The target is the cobalamin biosynthesis protein CbiX from an unclassified Acidiferrobacter.

Target sequence: MSPDARRARRVPRGIVTGGEGHLLVAHGSSDTRWRAPFEELARRLACRHPACPVVLSYLERAAPDVPRALSDLYHRGCRQIRVSPLFLSHGRHLQHDLPDLLADARRRHPDLIIVCAPALGERQDFLAALLAVLA

Starting nanobody, numbered sequentially along the chain: QVQLVESGGGLVQAGGTLKLSCAASGSTFSKYVFAWYRQAPGKQRELVASIQPDGEANYADSVKGRFTISKDNAENTLYLRMNSLKPEDTAVYYCKALRWYDYENEEYWGQGTQVTVSS

A model of the two together, with the target as the first chain:
Amino acid sequence: MSPDARRARRVPRGIVTGGEGHLLVAHGSSDTRWRAPFEELARRLACRHPACPVVLSYLERAAPDVPRALSDLYHRGCRQIRVSPLFLSHGRHLQHDLPDLLADARRRHPDLIIVCAPALGERQDFLAALLAVLA
Amino acid sequence: QVQLVESGGGLVQAGGTLKLSCAASGSTFSKYVFAWYRQAPGKQRELVASIQPDGEANYADSVKGRFTISKDNAENTLYLRMNSLKPEDTAVYYCKALRWYDYENEEYWGQGTQVTVSS
């Protein structure tokens, strides 16, 4: 018998496996109005997936920053973290800043798996949704 | 729909070397995060090593410098080369594949391969 009977286990769509956390990463701003849509998104995600902790973090000008948010999820018991960069752009943040922060976190926490999604502009599902809104 | 099949386990003397393979079936191998876990009798399953789609590898402290994770995208195969094996490395070793998309994540585990290191 496999140790956790999890070989071949399927994860139903829309359900996150236990021990997984979700990190949202936005650019950041000291302007409360700039942050409000991201805060609402985080709240809605947490409601939709109550077993998966959701933390919103920022690369600059707002708290928490990415390292602190990752540490928070880790200390809550998450050993698998999914990262959603909330950028449309392929710019410096996705090429350098965020990957470096995630690599640092993996080194600090060797028992942690971090999986990072592509930028929103690279996701076909996002582009389809955006087209539906704009058309 | 990824199936993972581990091989390469066996009995080896302390100080020896083994190379584990995990053959993956299905598409998009290059986009997965892969990992090796192990579970010794009476212990919790623990992460041994992981490799990102871009090739970044990370290791548990207990295996750093001795184990190397790698992958071959052309052959859809994940590897774990284990050098300088110790009796405490005795465990069932499992491969895992994980891909990010929305909340409908696909997470796949192999059946495991036994590694036994005798002193």

All structures and effects on binding described here are computed predictions, and none is measured by experiment.

The first step makes two swaps in the binder's CDR3, Y103H and Y108N, and is predicted to boost binding over the starting design. Tyr103 has no stable partner, whereas His103 lies against target Glu20 and hydrogen-bonds to it. Position 108 makes no lasting contact either way. The pose shifts, costing binder Gln52 its hydrogen bond to target Arg106 and binder Trp100 its contact with target Arg82. The new bond may outweigh these losses, although neither swap is tested alone. This variant becomes the reference, the design on which later steps build and against which they are judged.

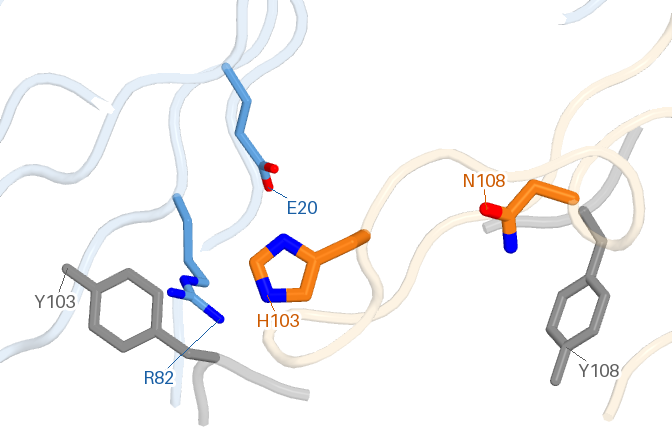
Y103H and Y108N with target Glu20 and Arg82, the old binder overlaid on the new pose (old side chains gray, new ones orange, target residues blue). The close-ups each come from a single predicted structure, whose polar contacts are dashed; only those that persist from model to model count as bonds in the text.

Step 2 combines N58R in CDR2 with R99M and N105D in CDR3, and is predicted to be very damaging. Binder Asn58 rests against Arg106 on a target helix. Arg58 brings a positive charge close to both that residue and target Arg107, making repulsion a likely cause. Position 99 still only grazes target Val115, position 105 stays unengaged, and binder Leu98 loses its contact with Val115.

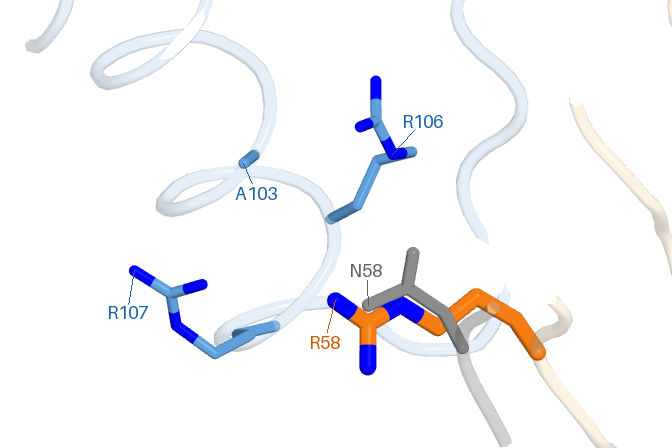
N58R beside target Ala103, Arg106 and Arg107.

A35Y in CDR1 and H103K in CDR3, tried in step 3, are predicted to diminish binding sharply. The variant cannot be placed reliably on the target, so only the old contacts offer clues. Binder Ala35 just reaches target Ile113, where a tyrosine ring may not fit, and lysine may fail to reproduce the hydrogen bond from His103 to target Glu20.

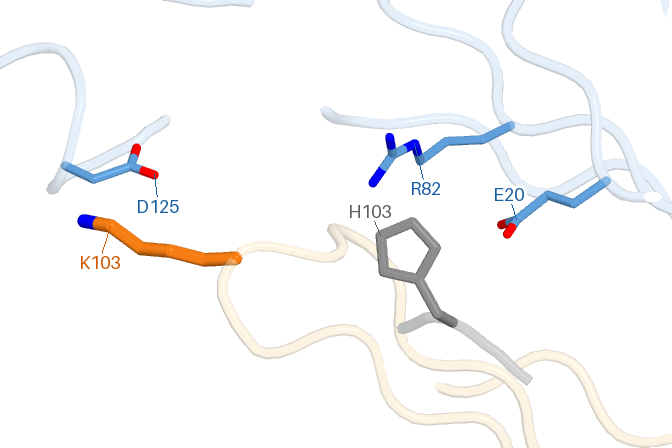
H103K, overlaid on the earlier pose, with target Glu20, Arg82 and Asp125.

In step 4, E56Y in CDR2 joins L98E and H103K in CDR3, a set predicted to be highly harmful. No trustworthy pose emerges. In the reference, binder Glu56 forms a salt bridge with target Arg106, and binder Leu98 covers the target strand residues Gln80, Ile113 and Val115. Removing the bridge, putting a carboxylate on a largely hydrophobic patch and replacing His103 could each contribute.

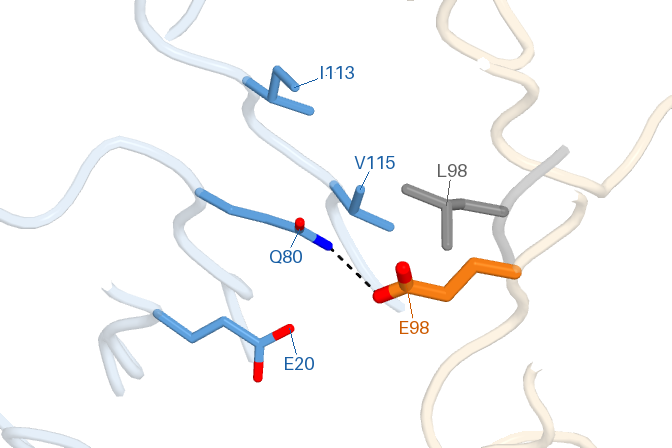
L98E with target Glu20, Gln80, Ile113 and Val115.

The CDR3 swaps L98Y and E107D in step 5 are predicted to be advantageous. Tyr98 meets target Gln80, Ile113 and Val115 as leucine does, while position 107 has no steady partner before or after. The broader ring may cover this patch better, though its effect is not isolated. As the pose shifts, binder Gln52 regains its hydrogen bond to target Arg106, while binder Tyr37, Arg45 and Lys96 release target Ile113, Ile15 and Gln80, respectively. Both swaps enter the reference.

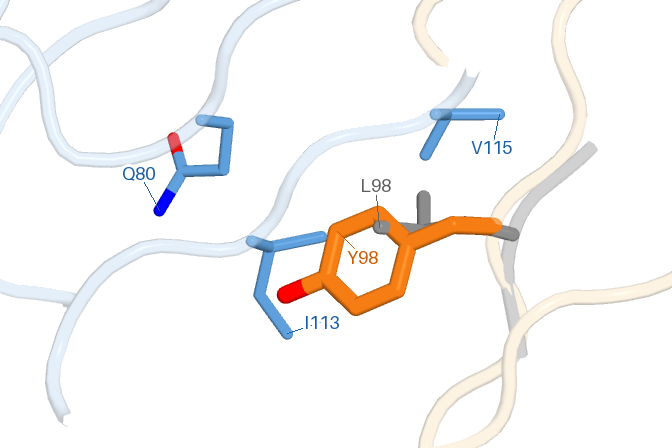
L98Y against target Gln80, Ile113 and Val115.

Step 6 introduces N105Q and E106L in CDR3 and is predicted to be tolerated, with essentially no change. Binder Asn105 only brushes target Glu20, and Gln105 has no persistent contact, nor does either residue at 106. These side chains appear to contribute little to the interface. The reference is kept as it is.

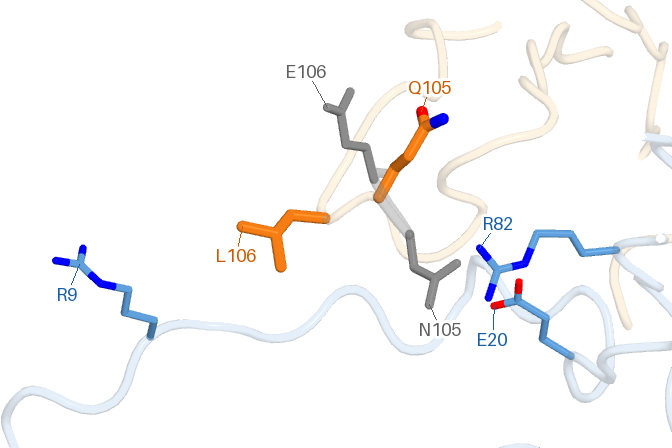
N105Q and E106L with target Arg9, Glu20 and Arg82.

Y98L and R99D, the CDR3 swaps of step 7, are predicted to diminish binding. Leu98 retains the target partners of tyrosine but offers them less surface. Asp99, like arginine, skims target Val115, and it also just reaches target Arg82. The hydrogen bond from binder Gln52 moves from target Arg106 to the backbone of target Ile114. The result fits a preference for Tyr98, but the charge reversal at 99 may share responsibility.

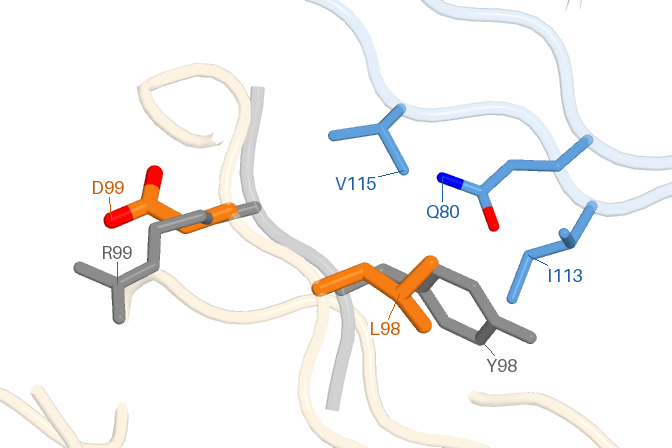
Y98L and R99D with target Gln80, Ile113 and Val115.

Step 8 pairs E56Y in CDR2 with Y98Q and D102Q in CDR3, and is predicted to be severely damaging. The variant has no dependable pose. Binder Asp102 makes only glancing contact with target Arg82 in the reference, so the likelier causes are loss of the Glu56 salt bridge and replacement of the Tyr98 ring by a flexible, polar side chain.

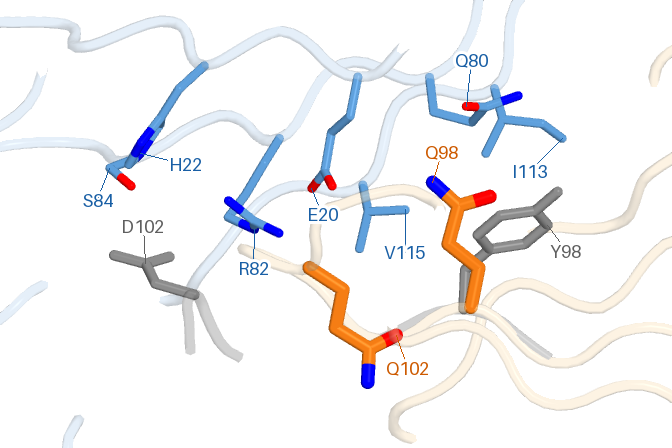
Y98Q and D102Q, overlaid on the earlier pose, with target Glu20, His22, Gln80, Arg82, Ser84, Ile113 and Val115.

With N58W in CDR2 and W100E in CDR3, step 9 is predicted to diminish binding greatly. The modelled placement is again too uncertain to interpret. In the reference, binder Trp100 lies across the target loop residues Ala117, Pro118 and Arg123. Glutamate could in principle pair with the arginine but lacks the broad nonpolar face of an indole. Tryptophan may also be too bulky where binder Asn58 meets target Arg106.

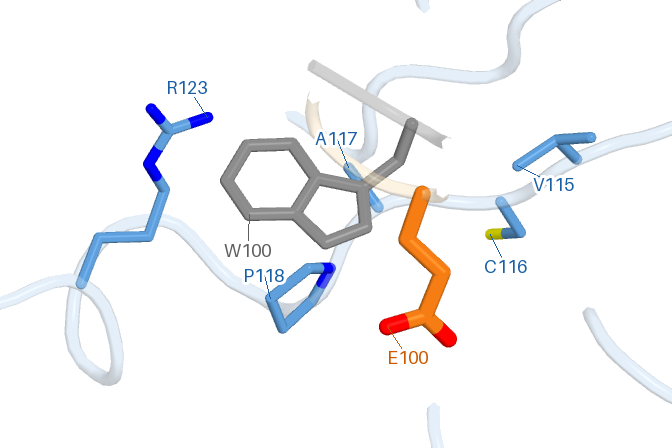
W100E with target Val115, Cys116, Ala117, Pro118 and Arg123.

Step 10 makes three CDR3 swaps, Y98L, W100Y and H103Y, which together are predicted to be harmful. Leu98 and Tyr100 keep their predecessors' partners, and Tyr100 adds a backbone hydrogen bond to target Arg82. His103 has no steady contact in the current reference, whereas Tyr103 leans on target His49 and Arg82. In the shifted pose, binder Tyr37 and Lys96 recover target Ile113 and Gln80. Binder Gln52 trades its bond to target Arg106 for one to the Ile114 backbone, and binder Glu56 leaves target Ala103. These contacts do not readily explain the decline.

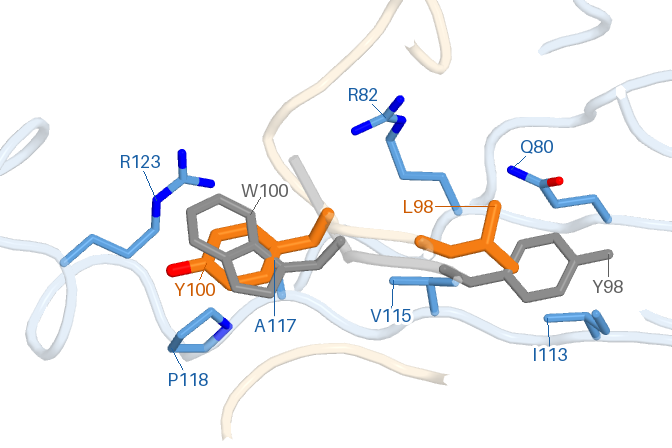
W100Y and Y98L with target Gln80, Arg82, Ile113, Val115, Ala117, Pro118 and Arg123.

In step 11, Y59L in CDR2 and Y98N in CDR3 are predicted to be damaging. Position 59 stays at the fringe of target Pro110 with either side chain. The short, polar Asn98 loses target Gln80 and scarcely reaches Ile113 and Val115, so poorer coverage of the strands is the more plausible cause.

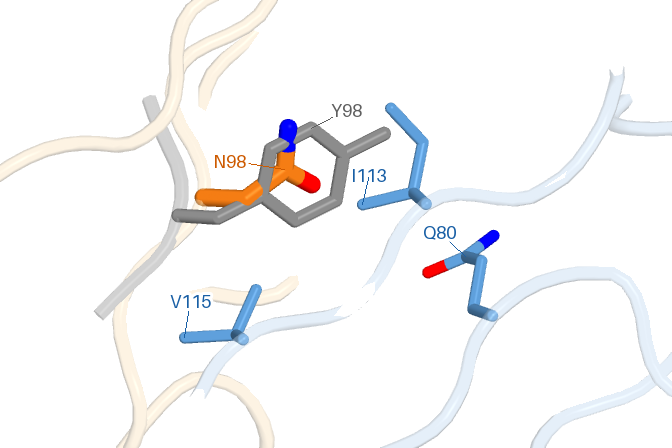
Y98N with target Gln80, Ile113 and Val115.

V33I in CDR1, with Y98W and D107G in CDR3, makes step 12, which is predicted to be very harmful. Binder Val33 and Tyr98 both sit against target Val115. Despite their greater size, Ile33 hardly meets it and Trp98 holds only target Gln80 and Ile113. The pose moves: binder Gln52 leaves target Arg106 for Val115, binder Glu56 loses target Ala103, and binder Arg45 and Ser50 pick up target Ile15 and Ile113. Extra bulk may push the surfaces out of register, and glycine may loosen the loop.

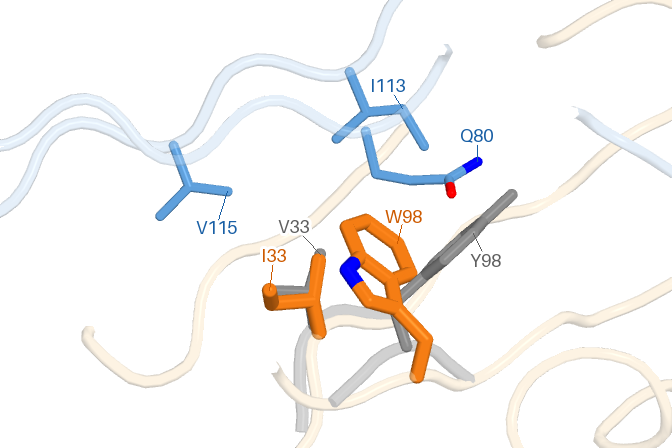
Y98W and V33I with target Gln80, Ile113 and Val115, the old binder overlaid on the new pose.

Step 13 brings Y98K and W100Y into CDR3 and is predicted to diminish binding markedly. Lys98 forms a salt bridge with target Glu20 and keeps Gln80 and Val115, but gives up Ile113. Tyr100 leaves target Pro118, lies against Arg82, Ser84, Cys116 and Ala117, and hydrogen-bonds to Arg82, Ser84 and Arg123. The altered pose also engages binder Gln44, Lys96 and Tyr101. The new polar contacts, which carry a cost in displaced water, apparently do not make up for the lost nonpolar fit.

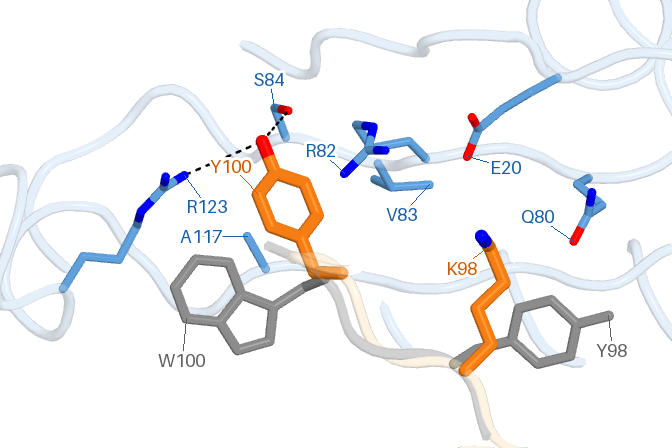
W100Y and Y98K with target Glu20, Gln80, Arg82, Val83, Ser84, Ala117 and Arg123.

The swaps of step 14, E56R in CDR2 and N105D in CDR3, are predicted to be strongly damaging. Binder Arg56 finds a salt bridge with target Asp100, but replaces attraction to target Arg106 with a nearby like charge, which probably costs more. Asp105 loses the faint contact of asparagine with target Glu20. The pose shifts, and binder Gln52 gives up its bond to Arg106. New bonds from binder Gln52 and Asn58 to the target backbone, and a salt bridge from binder Asp107 to target Arg13, do not compensate.

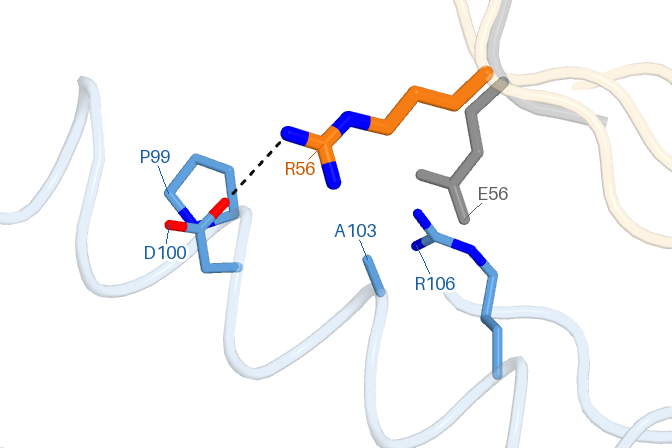
E56R with target Pro99, Asp100, Ala103 and Arg106.

Step 15 combines R99G, Y101W and E106L in CDR3 and is predicted to be helpful. Position 99 still only grazes target Val115, Trp101 loses the slight contact of tyrosine with target Arg82, and position 106 remains unengaged. Binder Trp100 gains target Cys116, while binder Gln52 loses its hydrogen bond to target Arg106 and binder Glu56 its contact with target Ala103. The swapped residues' own contacts do not explain the gain, though glycine might let the loop settle differently around Trp100. All three swaps are carried forward.

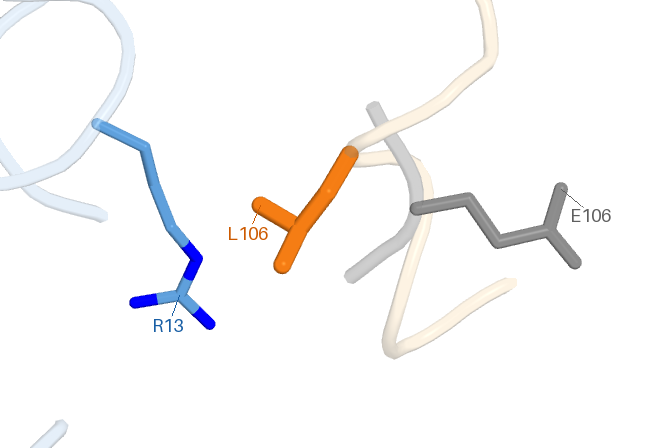
E106L with target Arg13, the old binder overlaid on the new pose.

The best design overall carries L98Y, R99G, Y101W, Y103H, E106L, E107D and Y108N. Its interface is modelled with confidence, and the swaps together are predicted to boost binding greatly over the start.

Final sequence: QVQLVESGGGLVQAGGTLKLSCAASGSTFSKYVFAWYRQAPGKQRELVASIQPDGEANYADSVKGRFTISKDNAENTLYLRMNSLKPEDTAVYYCKAYGWWDHENLDNWGQGTQVTVSS

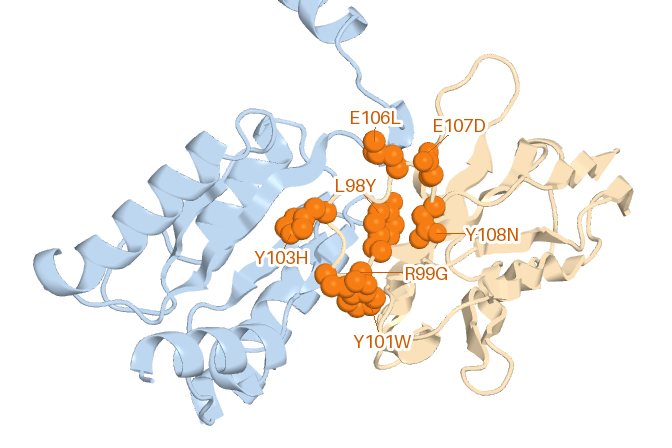
The whole final complex, with the target pale blue, the binder pale orange and side chains that differ from the start as orange spheres.

The predictions favor a binder that engages three parts of CbiX. On the target strands, they favor Tyr98 over Gln80, Ile113 and Val115, supported by a compact binder Val33 on Val115 and framework Leu47 on Ile113 and the nearby Asp111. Across target Cys116, Ala117, Pro118 and Arg123, they favor the broad ring of Trp100. At target Arg106, they favor an acidic Glu56 flanked by neutral Gln52 and Asn58. Around these sites in the final model, binder His103 hydrogen-bonds to target Arg82, and framework Tyr37 and Trp109 rest on target Thr17.

The predictions disfavor positive charge at binder positions 56 and 58, large aromatics at 35, 56 and 58, replacement of Trp100, and charged, small polar or bulkier substitutes for Tyr98. Because every step changes several residues, these preferences are inferences. The binder's peripheral CDR3 positions, such as 101 and 106, appear freer to vary, whereas extra polar contacts are not favored when they come at the expense of the fit at 98 and 100.